# Editing a minibinder against an aspartate/glutamate/uridylate kinase domain-containing protein

Target sequence: MSREIVQGFKDIKIDLVIKFGGSIVNDTEKTCALLKIINEATKNGKHILVIPGGGPPDKAIEKIYAKREFTMATAHEACALAQDQIGLILADPNYSEISIACRNIKDVRVAIQNRRTPILLPSQTLMSLDPVEYSWDITSDAIAGWVAWQIGVSKLIVLTDVDGIYAKDVSGNLLEDKLIEKILASEVVKLGHTSIDVCLAEWIKHGYINECVIVNGNYPERLDNILHEKTALSTHIYYSKSQFLAL

Starting binder sequence: MEELKREYLELLERLRDVNPGVYRFFKAMYERYMERGDVDLDAFYEDRRAAWEELRRTAPSREAFREQGLIILEMAERVYEFRQRLRELRA

Structure prediction before any mutation:
């Protein structure tokens, strides 16, 4: 019992982390559909951790901080608490059957043991992580990737409001009809600005995360297909060890 | 409050022989934040940064960094929560 609390995740495996885009929460029907899909996967034995994005509360804090009237430390904590607010909504019993709000990594372990779907309230974890030197530039995508790696999870799904990553022409313009289905993380970094956080792309490139799926949460059936290993409109980003041999 | 301290000390003891440098950082953080009750957020950020930097310098592999880093993460979460509860009591 108490010994399990201090052992970390060696004895309890998490299969994947799902980053739940905060903007999706504005649509209750889609949010509930996604959570039902995730809860059903949990019931079928998959160990899934959900990490919320910051959503509208985070945007409000960002707007105020642009005036530089309070410290970066305060801004960082306030944004982390905004993500907690989204996580609390996701864990509401009217939204999901077996989801549970988790304040920290200990609570996540307990939720997995009890066959629940943990929704991380990231503030304690975020304030405790290895500080990436650009804390204001850290997005919820990067946080989800770093948490996933830290707890020994190599697979990440990012629920966002776009279909994935689009190809670019030689001038850098998006080719709106050319969704990239599969791409090496090293190639994502070369594309520059994309729908994926640059910090997250760099972590995948260096092998901290083996694969990341970008999928539009406004179409819940796409997540359902991905969780059942079926085809869905999405972008799959992979790490390949061979991308570092040129050193 | 006492549960947070007990759990912290249990985690800390796992580091004593594995990474003495990181152990010393987190022992000092226990004394500052959980015994003396310092609630300064900027001080916590600086101490956290220093502790993570010590792990980066001393960990012998990426896997060792991840494993010891998980212990560090769990300890730091308890200090942060303790600090928050102490601020609320003093407010």
């Amino acid at each position: 019992m108490s010994r399990e609390i201090v052992q970390g995740f060696k004895d309890i495996k998490i299969d994947l982390v799902i980053k739940f885009g905060g903007s999706i929460v504005n649509d209750t029907e889609k949010t509930c559909a996604l959570l039902k899909i995730i809860n059903e996967a949990t019931k079928n034995g998959k160990h899934i951790l959900v990490i919320p994005g910051g959503g509208p509360p985070d945007k409000a804090i960002e707007k105020i901080y642009a005036k530089r009237e309070f410290t970066m430390a305060t801004a960082h904590e306030a944004c982390a608490l905004a993500q907690d607010q989204i996580g609390l909504i996701l864990a509401d019993p009217n939204y999901s059957e077996i989801s549970i709000a988790c304040r920290n990594i200990k609570d996540v372990r307990v939720a997995i043991q009890n066959r629940r779907t943990p929704i991380l309230l990231p503030s304690q974890t975020l304030m405790s992580l290895d500080p990436v030197e650009y804390s204001w530039d850290i997005t919820s995508d990067a946080i989800a990737g770093w948490v996933a790696w830290q707890i020994g999870v190599s697979k990440l799904i990012v629920l966002t409001d776009v279909d994935g990553i689009y190809a670019k022409d030689v001038s850098g313009n998006l080719l709106e009809d050319k969704l990239i289905e599969k791409i090496l993380a090293s190639e994502v970094v070369k594309l520059g600005h994309t729908s994926i956080d640059v910090c997250l792309a760099e972590w995948i490139k260096h092998g901290y995360i083996n694969e990341c799926v970008i999928v539009n949460g406004n179409y819940p059936e796409r997540l359902d297909n991905i969780l059942h290993e079926k085809t869905a409109l999405s972008t799959h980003i992979y790490y390949s060890k061979s991308q570092f041999l040129a050193l | 409050m006492e549960e947070l301290k007990r759990e912290y000390l249990e985690l800390l003891e796992r580091l004593r022989d594995v990474n003495p440098g990181v152990y010393r950082f987190f022992k000092a953080m226990y004394e500052r934040y959980m015994e003396r009750g310092d609630v300064d957020l900027d001080a916590f950020y600086e101490d956290r940064r220093a502790a993570w930097e010590e792990l980066r310098r001393t960990a012998p592999s990426r896997e060792a960094f991840r494993e010891q880093g998980l212990i560090i993460l769990e300890m730091a979460e308890r200090v942060y929560e303790f600090r928050q509860r102490l601020r609320e009591l003093r407010a």

All structures and changes in binding described here are computed predictions, not measurements.

## L70F and R85Y

Problem: How do L70F and R85Y, both in binder helix 4, affect the starting design?

Solution: The variant ranks far lower, and no reliable placement emerges. In the parent sequence, L70 rests against target F9, while R85 sits near the like-charged target R103. Phenylalanine may crowd F9, outweighing any relief from removing the charge, but the edits cannot be separated.

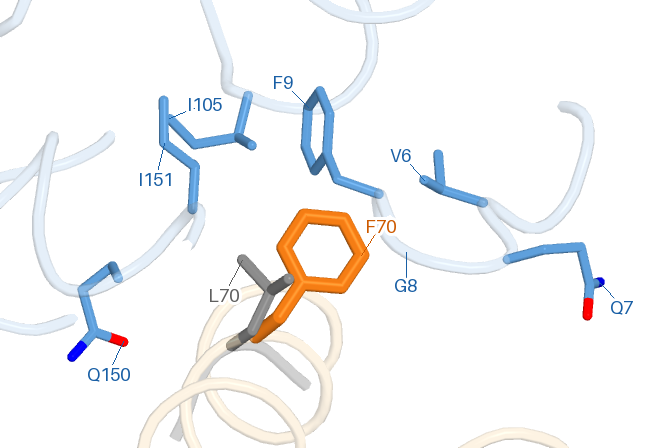
L70F near target F9, I105 and I151, with the old side chain gray, the new one orange and target residues blue. Only one of the repeated predictions is pictured each time, with dashes for its possible hydrogen bonds; the text follows the consensus of the predictions, so the two can differ.

## E10R, R56K and L73F

Problem: What follows from combining E10R, R56K and L73F?

Solution: These edits are predicted to destabilize the complex severely, leaving its arrangement uncertain. Binder E10 has no lasting contact, but R56 pairs with target D130, and L73 nestles among target I105, T125, S128 and L129. An aromatic ring may fit that site poorly, and the shorter lysine may miss D130.

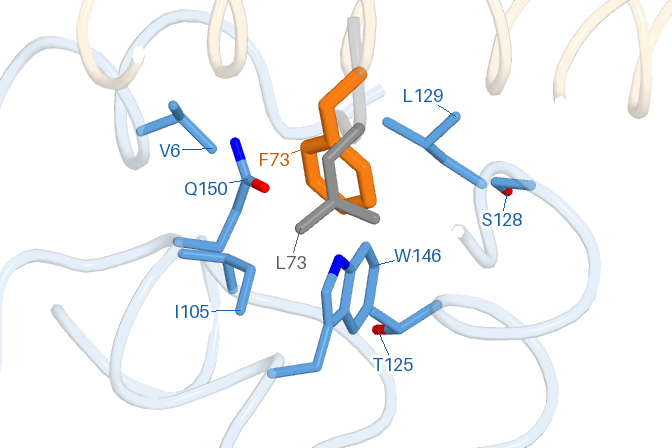
L73F with target I105, T125, S128 and L129.

## R14M and Q84S

Problem: Where does a variant with R14M in helix 1 and Q84S in helix 4 rank?

Solution: It ranks lower than the parent sequence. Binder R14 only grazes target V6 and Q7, whereas methionine settles against V6. Serine gives up Q84's faint contact with target E77. Binder L11 and I71 reach target F9, but Y45 loses target A73 and R62 leaves target W149, which may outweigh the gains.

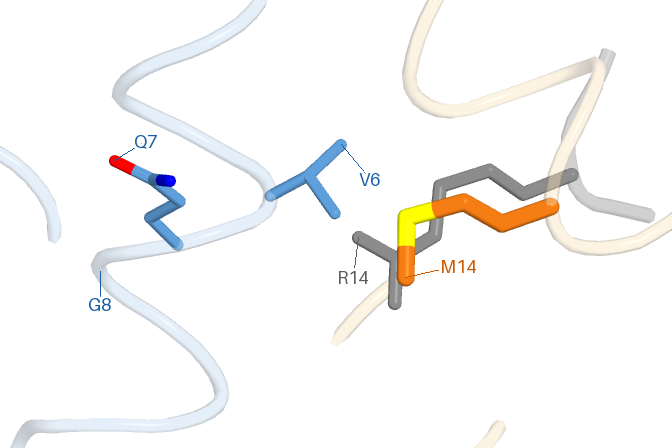
R14M beside target V6, Q7 and G8.

## E10Q, R48G and R85G

Problem: What happens with E10Q, R48G and R85G?

Solution: The combination is predicted to be very harmful. Binder R48, in helix 3, lies against target M127 and S128 and hydrogen-bonds to the M127 backbone. Glycine does neither and may also loosen the helix. Binder Q10 merely brushes target I5, G85 makes no stable contact, and W52 loses its hydrogen bond to target S128.

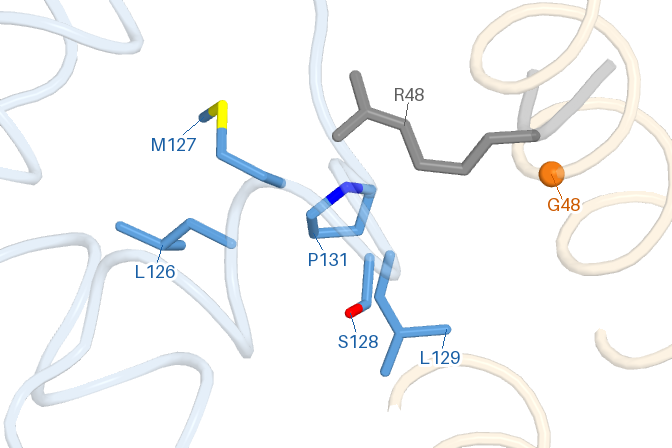
R48G with target M127, S128 and L129.

## R56N, E74K and E77Y

Problem: How does the binder fare with R56N, E74K and E77Y?

Solution: It scores far below the parent sequence and finds no dependable binding position. Asparagine cannot keep R56's salt bridge to target D130, and K74 puts a positive charge where glutamate pairs with target R109. Binder E77 hydrogen-bonds to target T125 and the I105 backbone, an arrangement that bulky tyrosine probably disrupts. Any of these could be responsible.

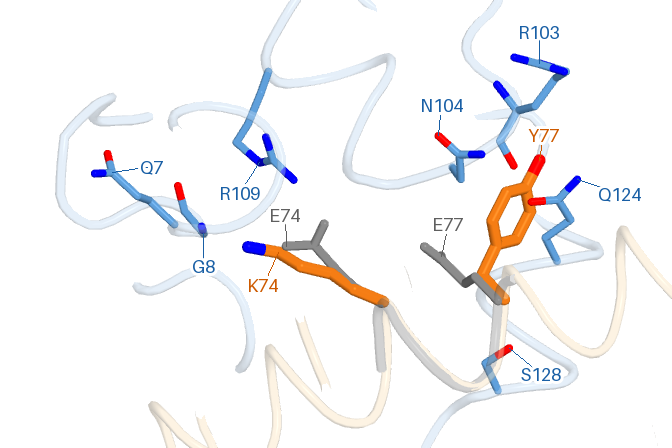
E77Y and E74K laid onto the parent sequence's pose, with target N104, R109, Q124 and S128.

## L73A and Y80S

Problem: What is the effect of shrinking two helix 4 side chains through L73A and Y80S?

Solution: The pair is predicted to destabilize the complex greatly, and the docking becomes uncertain. Alanine would leave space where L73 meets target I105 and L129. Serine lacks the ring with which Y80 covers target Q124 and M127, and is probably too short to hydrogen-bond to target E77.

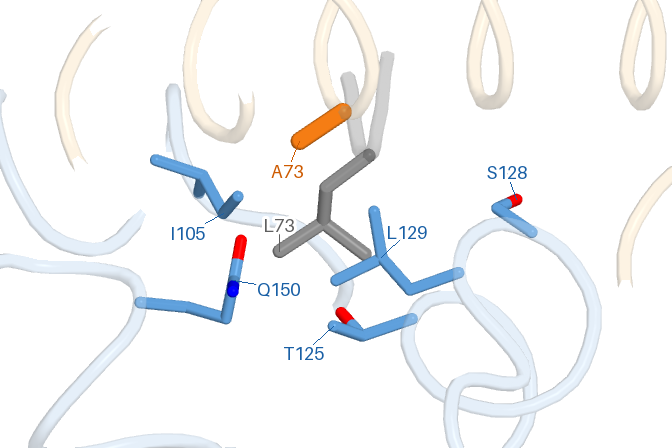
L73A among target I105, T125, S128 and L129.

## E7P and R78F

Problem: How do E7P in helix 1 and R78F in helix 4 compare with the parent sequence?

Solution: Together they rank much lower. Proline removes binder E7's salt bridge to target K106 and may distort the helix. Phenylalanine ends R78's like-charge proximity to target K106 and R109, but only skims K106 in return. Binder Y45 and W52 also lose backbone partners on the target.

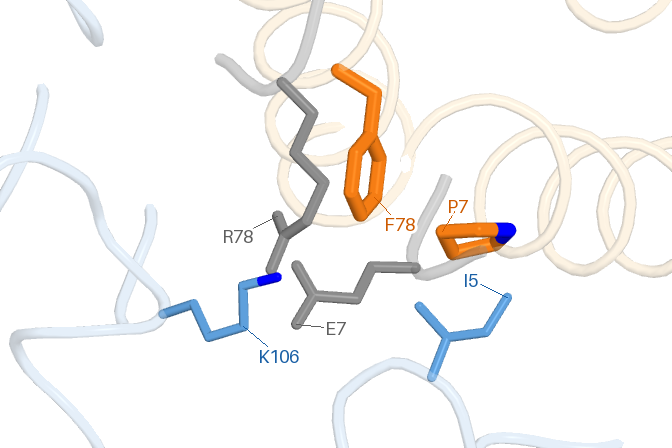
R78F and E7P near target I5 and K106.

## E7A, L41M and R56K

Problem: What do E7A, L41M and R56K do together?

Solution: The variant scores well below the parent sequence, by a large margin. Binder A7 loses the salt bridge to target K106, and K56 loses the one to target D130 despite staying positive, suggesting that arginine's reach or geometry matters. M41 also drops leucine's marginal contacts with target A73 and E77.

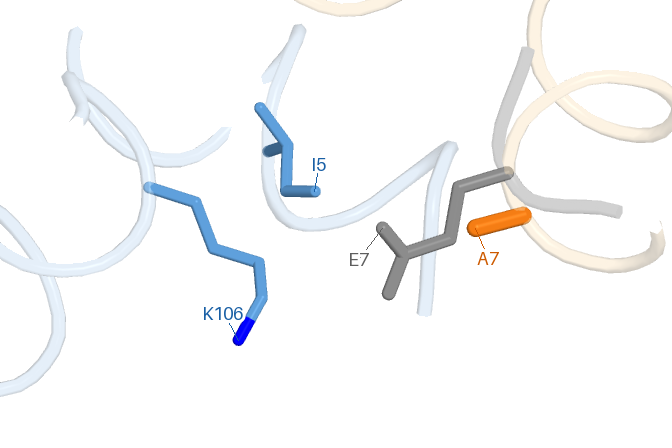
E7A beside target I5 and K106.

## R14Y and E74I

Problem: What does the model make of R14Y with E74I?

Solution: It predicts that they are very harmful. The binder shifts, with Y14 lying against target R3 and V6. Binder I74 meets target F9, abandoning glutamate's contact with target I105 and its salt bridge to R109. The new nonpolar contacts apparently cannot repay those losses and the disturbance along helix 3.

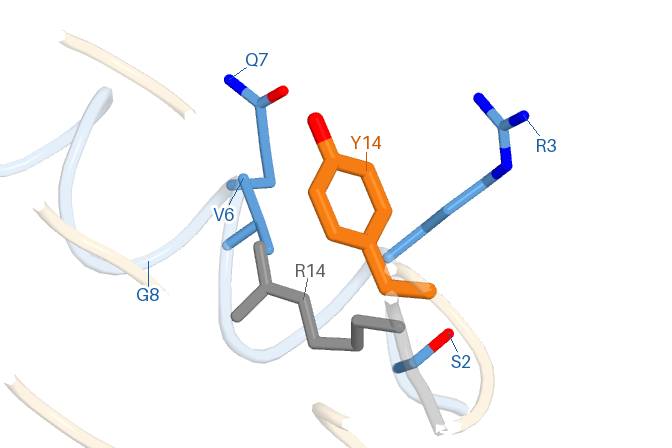
R14Y with target R3, V6 and Q7.

## W52F and G69D

Problem: How does the complex respond to W52F in helix 3 and G69D in helix 4?

Solution: The variant ranks far lower, and the binder changes position. W52 hydrogen-bonds to the target S128 backbone and covers target L129 through P131. Phenylalanine lacks the ring NH for that bond and moves to target E133. Binder D69 gains a hydrogen bond to target Q150, which glycine scarcely reaches, but R48 loses its bond to target M127.

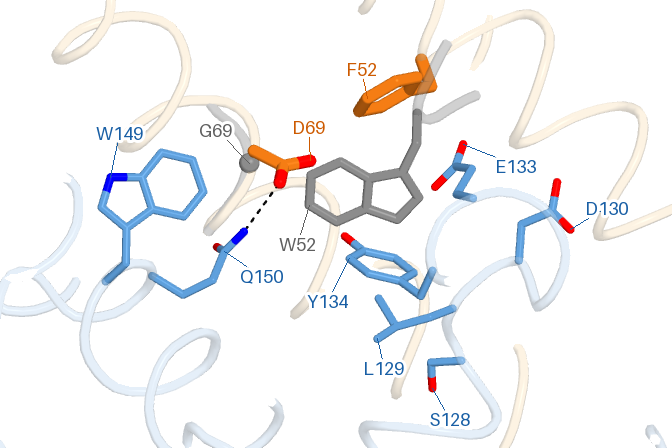
W52F and G69D with target S128, L129, E133 and Q150.

## R14M and E67R

Problem: What results when R14M is paired with E67R in helix 4?

Solution: The pair is predicted to stabilize the complex, and this variant becomes the parent sequence. Binder E67 hardly meets target K10, whereas arginine forms a salt bridge with target D11 and hydrogen-bonds to the F9 backbone. Binder M14 now lies against target G8 and F9, and L11 also reaches F9. Since R14M ranks lower alongside Q84S, its partner edit appears to matter, though neither is tested alone.

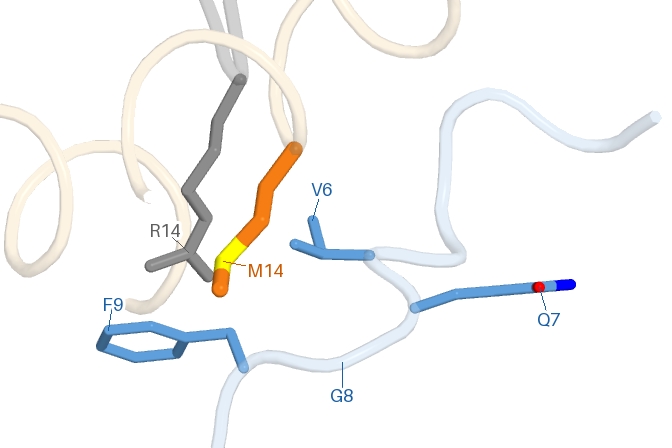
R14M near target V6, G8 and F9.

## F25V, Y45L and I72V

Problem: Where do F25V, Y45L and I72V place the design?

Solution: It scores above the parent sequence, so all three edits are carried forward. In helix 3, Y45 by now contacts only target M127, while leucine meets both A73 and M127, plausibly suiting this nonpolar patch. Binder R48 gains a hydrogen bond to the target L129 backbone, and R62 returns to target W149. Binder positions 25 and 72 have no persistent target contacts, so their contribution is unexplained.

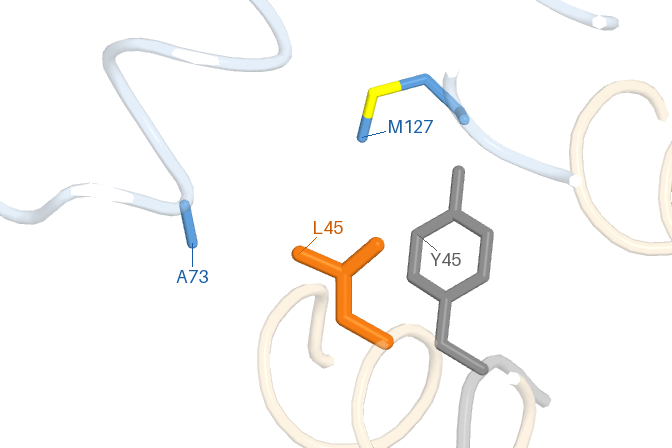
Y45L with target A73 and M127.

## R62I, L70A and V72A

Problem: What comes of R62I, L70A and V72A, all in helix 4?

Solution: They are predicted to destabilize the complex strongly. Binder R62 lies against target W149 and Y208 and hydrogen-bonds to the H206 backbone, whereas isoleucine meets only target G207. A70 keeps target I151 and gains a backbone bond to Q150, but loses F9. Position 72 stays off the interface. The binder shifts and L45 loses its patch, perhaps because the smaller side chains anchor it less well.

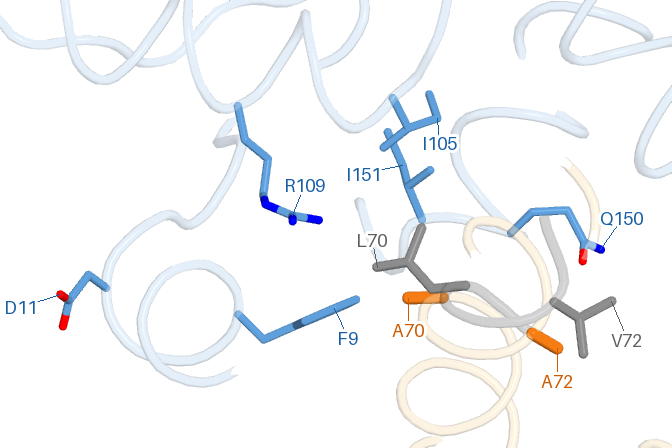
L70A and V72A with target F9, Q150 and I151.

## L41E, E74D and E81Q

Problem: How do L41E, E74D and E81Q fare?

Solution: The variant ranks much lower, with no trustworthy bound arrangement. Binder E41 places an acid where leucine touches target E77, inviting repulsion. D74 keeps its charge but may be too short for target R109, F9 and I105. Neutral Q81 cannot retain the salt bridge to target R103.

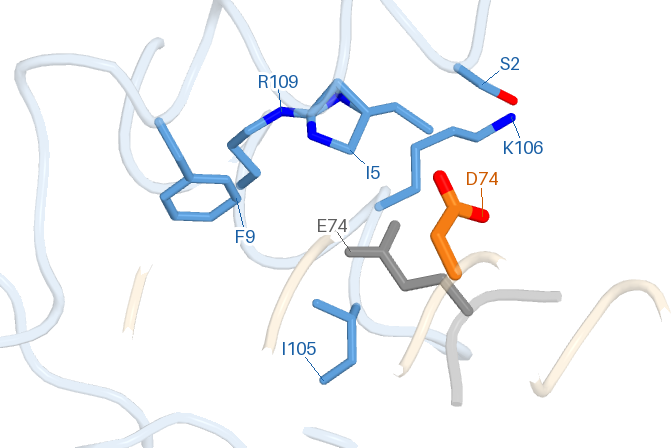
E74D near target F9, I105 and R109.

## E46R and S61D

Problem: What is the effect of E46R in helix 3 and S61D in a loop?

Solution: The pair is predicted to be harmless, ranking about level, and the parent sequence stays. Neither binder position holds a target contact before or after, which probably explains the tolerance. Elsewhere, binder R48 exchanges backbone partners and E3 loses a salt bridge to target K106.

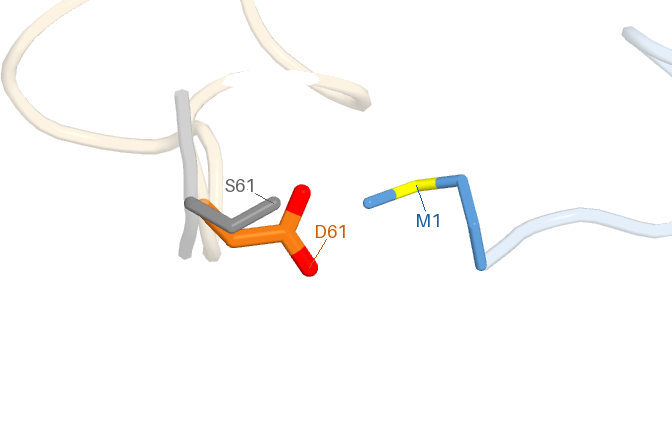
S61D with target M1.

## The resulting design

The best design carries R14M, F25V, Y45L, E67R and I72V and ranks higher than the start. Its interface is confidently predicted, although R67's contacts do not persist there, and binder R66 pairs with target D11.

Final sequence: MEELKREYLELLEMLRDVNPGVYRVFKAMYERYMERGDVDLDAFLEDRRAAWEELRRTAPSREAFRRQGLIVLEMAERVYEFRQRLRELRA

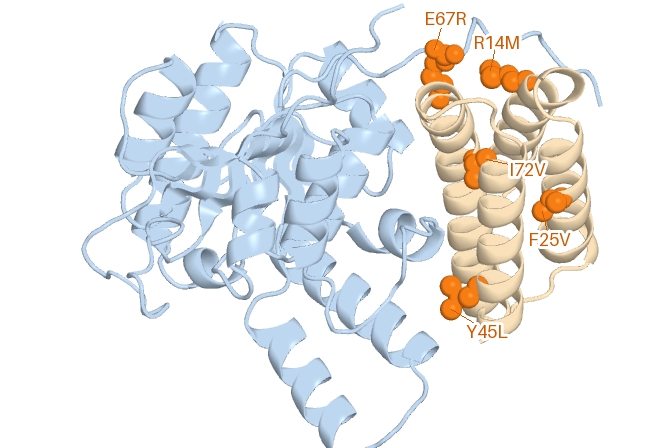
The whole final complex, with the target pale blue, the binder pale orange and side chains differing from the start as orange spheres.

## What this target wants

Because every variant combines edits, these preferences are inferences. The predictions favor an interface carried by binder helices 3 and 4, with support from helix 1.

They favor leucine at binder 73 against target I105 and L129, at 70 against target F9 and I151, and at 45 against target A73 and M127. Methionine at 14, in the company of R67, adds nonpolar contact around target F9.

Binder R48, W52, R62 and E77 supply hydrogen bonds to the target backbone, while Y80 combines a broad ring with a hydrogen bond to target E77. Glutamates at binder 7, 74 and 81 complement target K106, R109 and R103, and arginines at 56 and 66 complement target D130 and D11.

The predictions disfavor variants that resize L70 or L73, strip those hydrogen bonds, shorten or neutralize the salt-bridging side chains, or set an acid beside target E77. Even conservative swaps deserve caution at these sites, whereas binder positions 46 and 61 appear tolerant.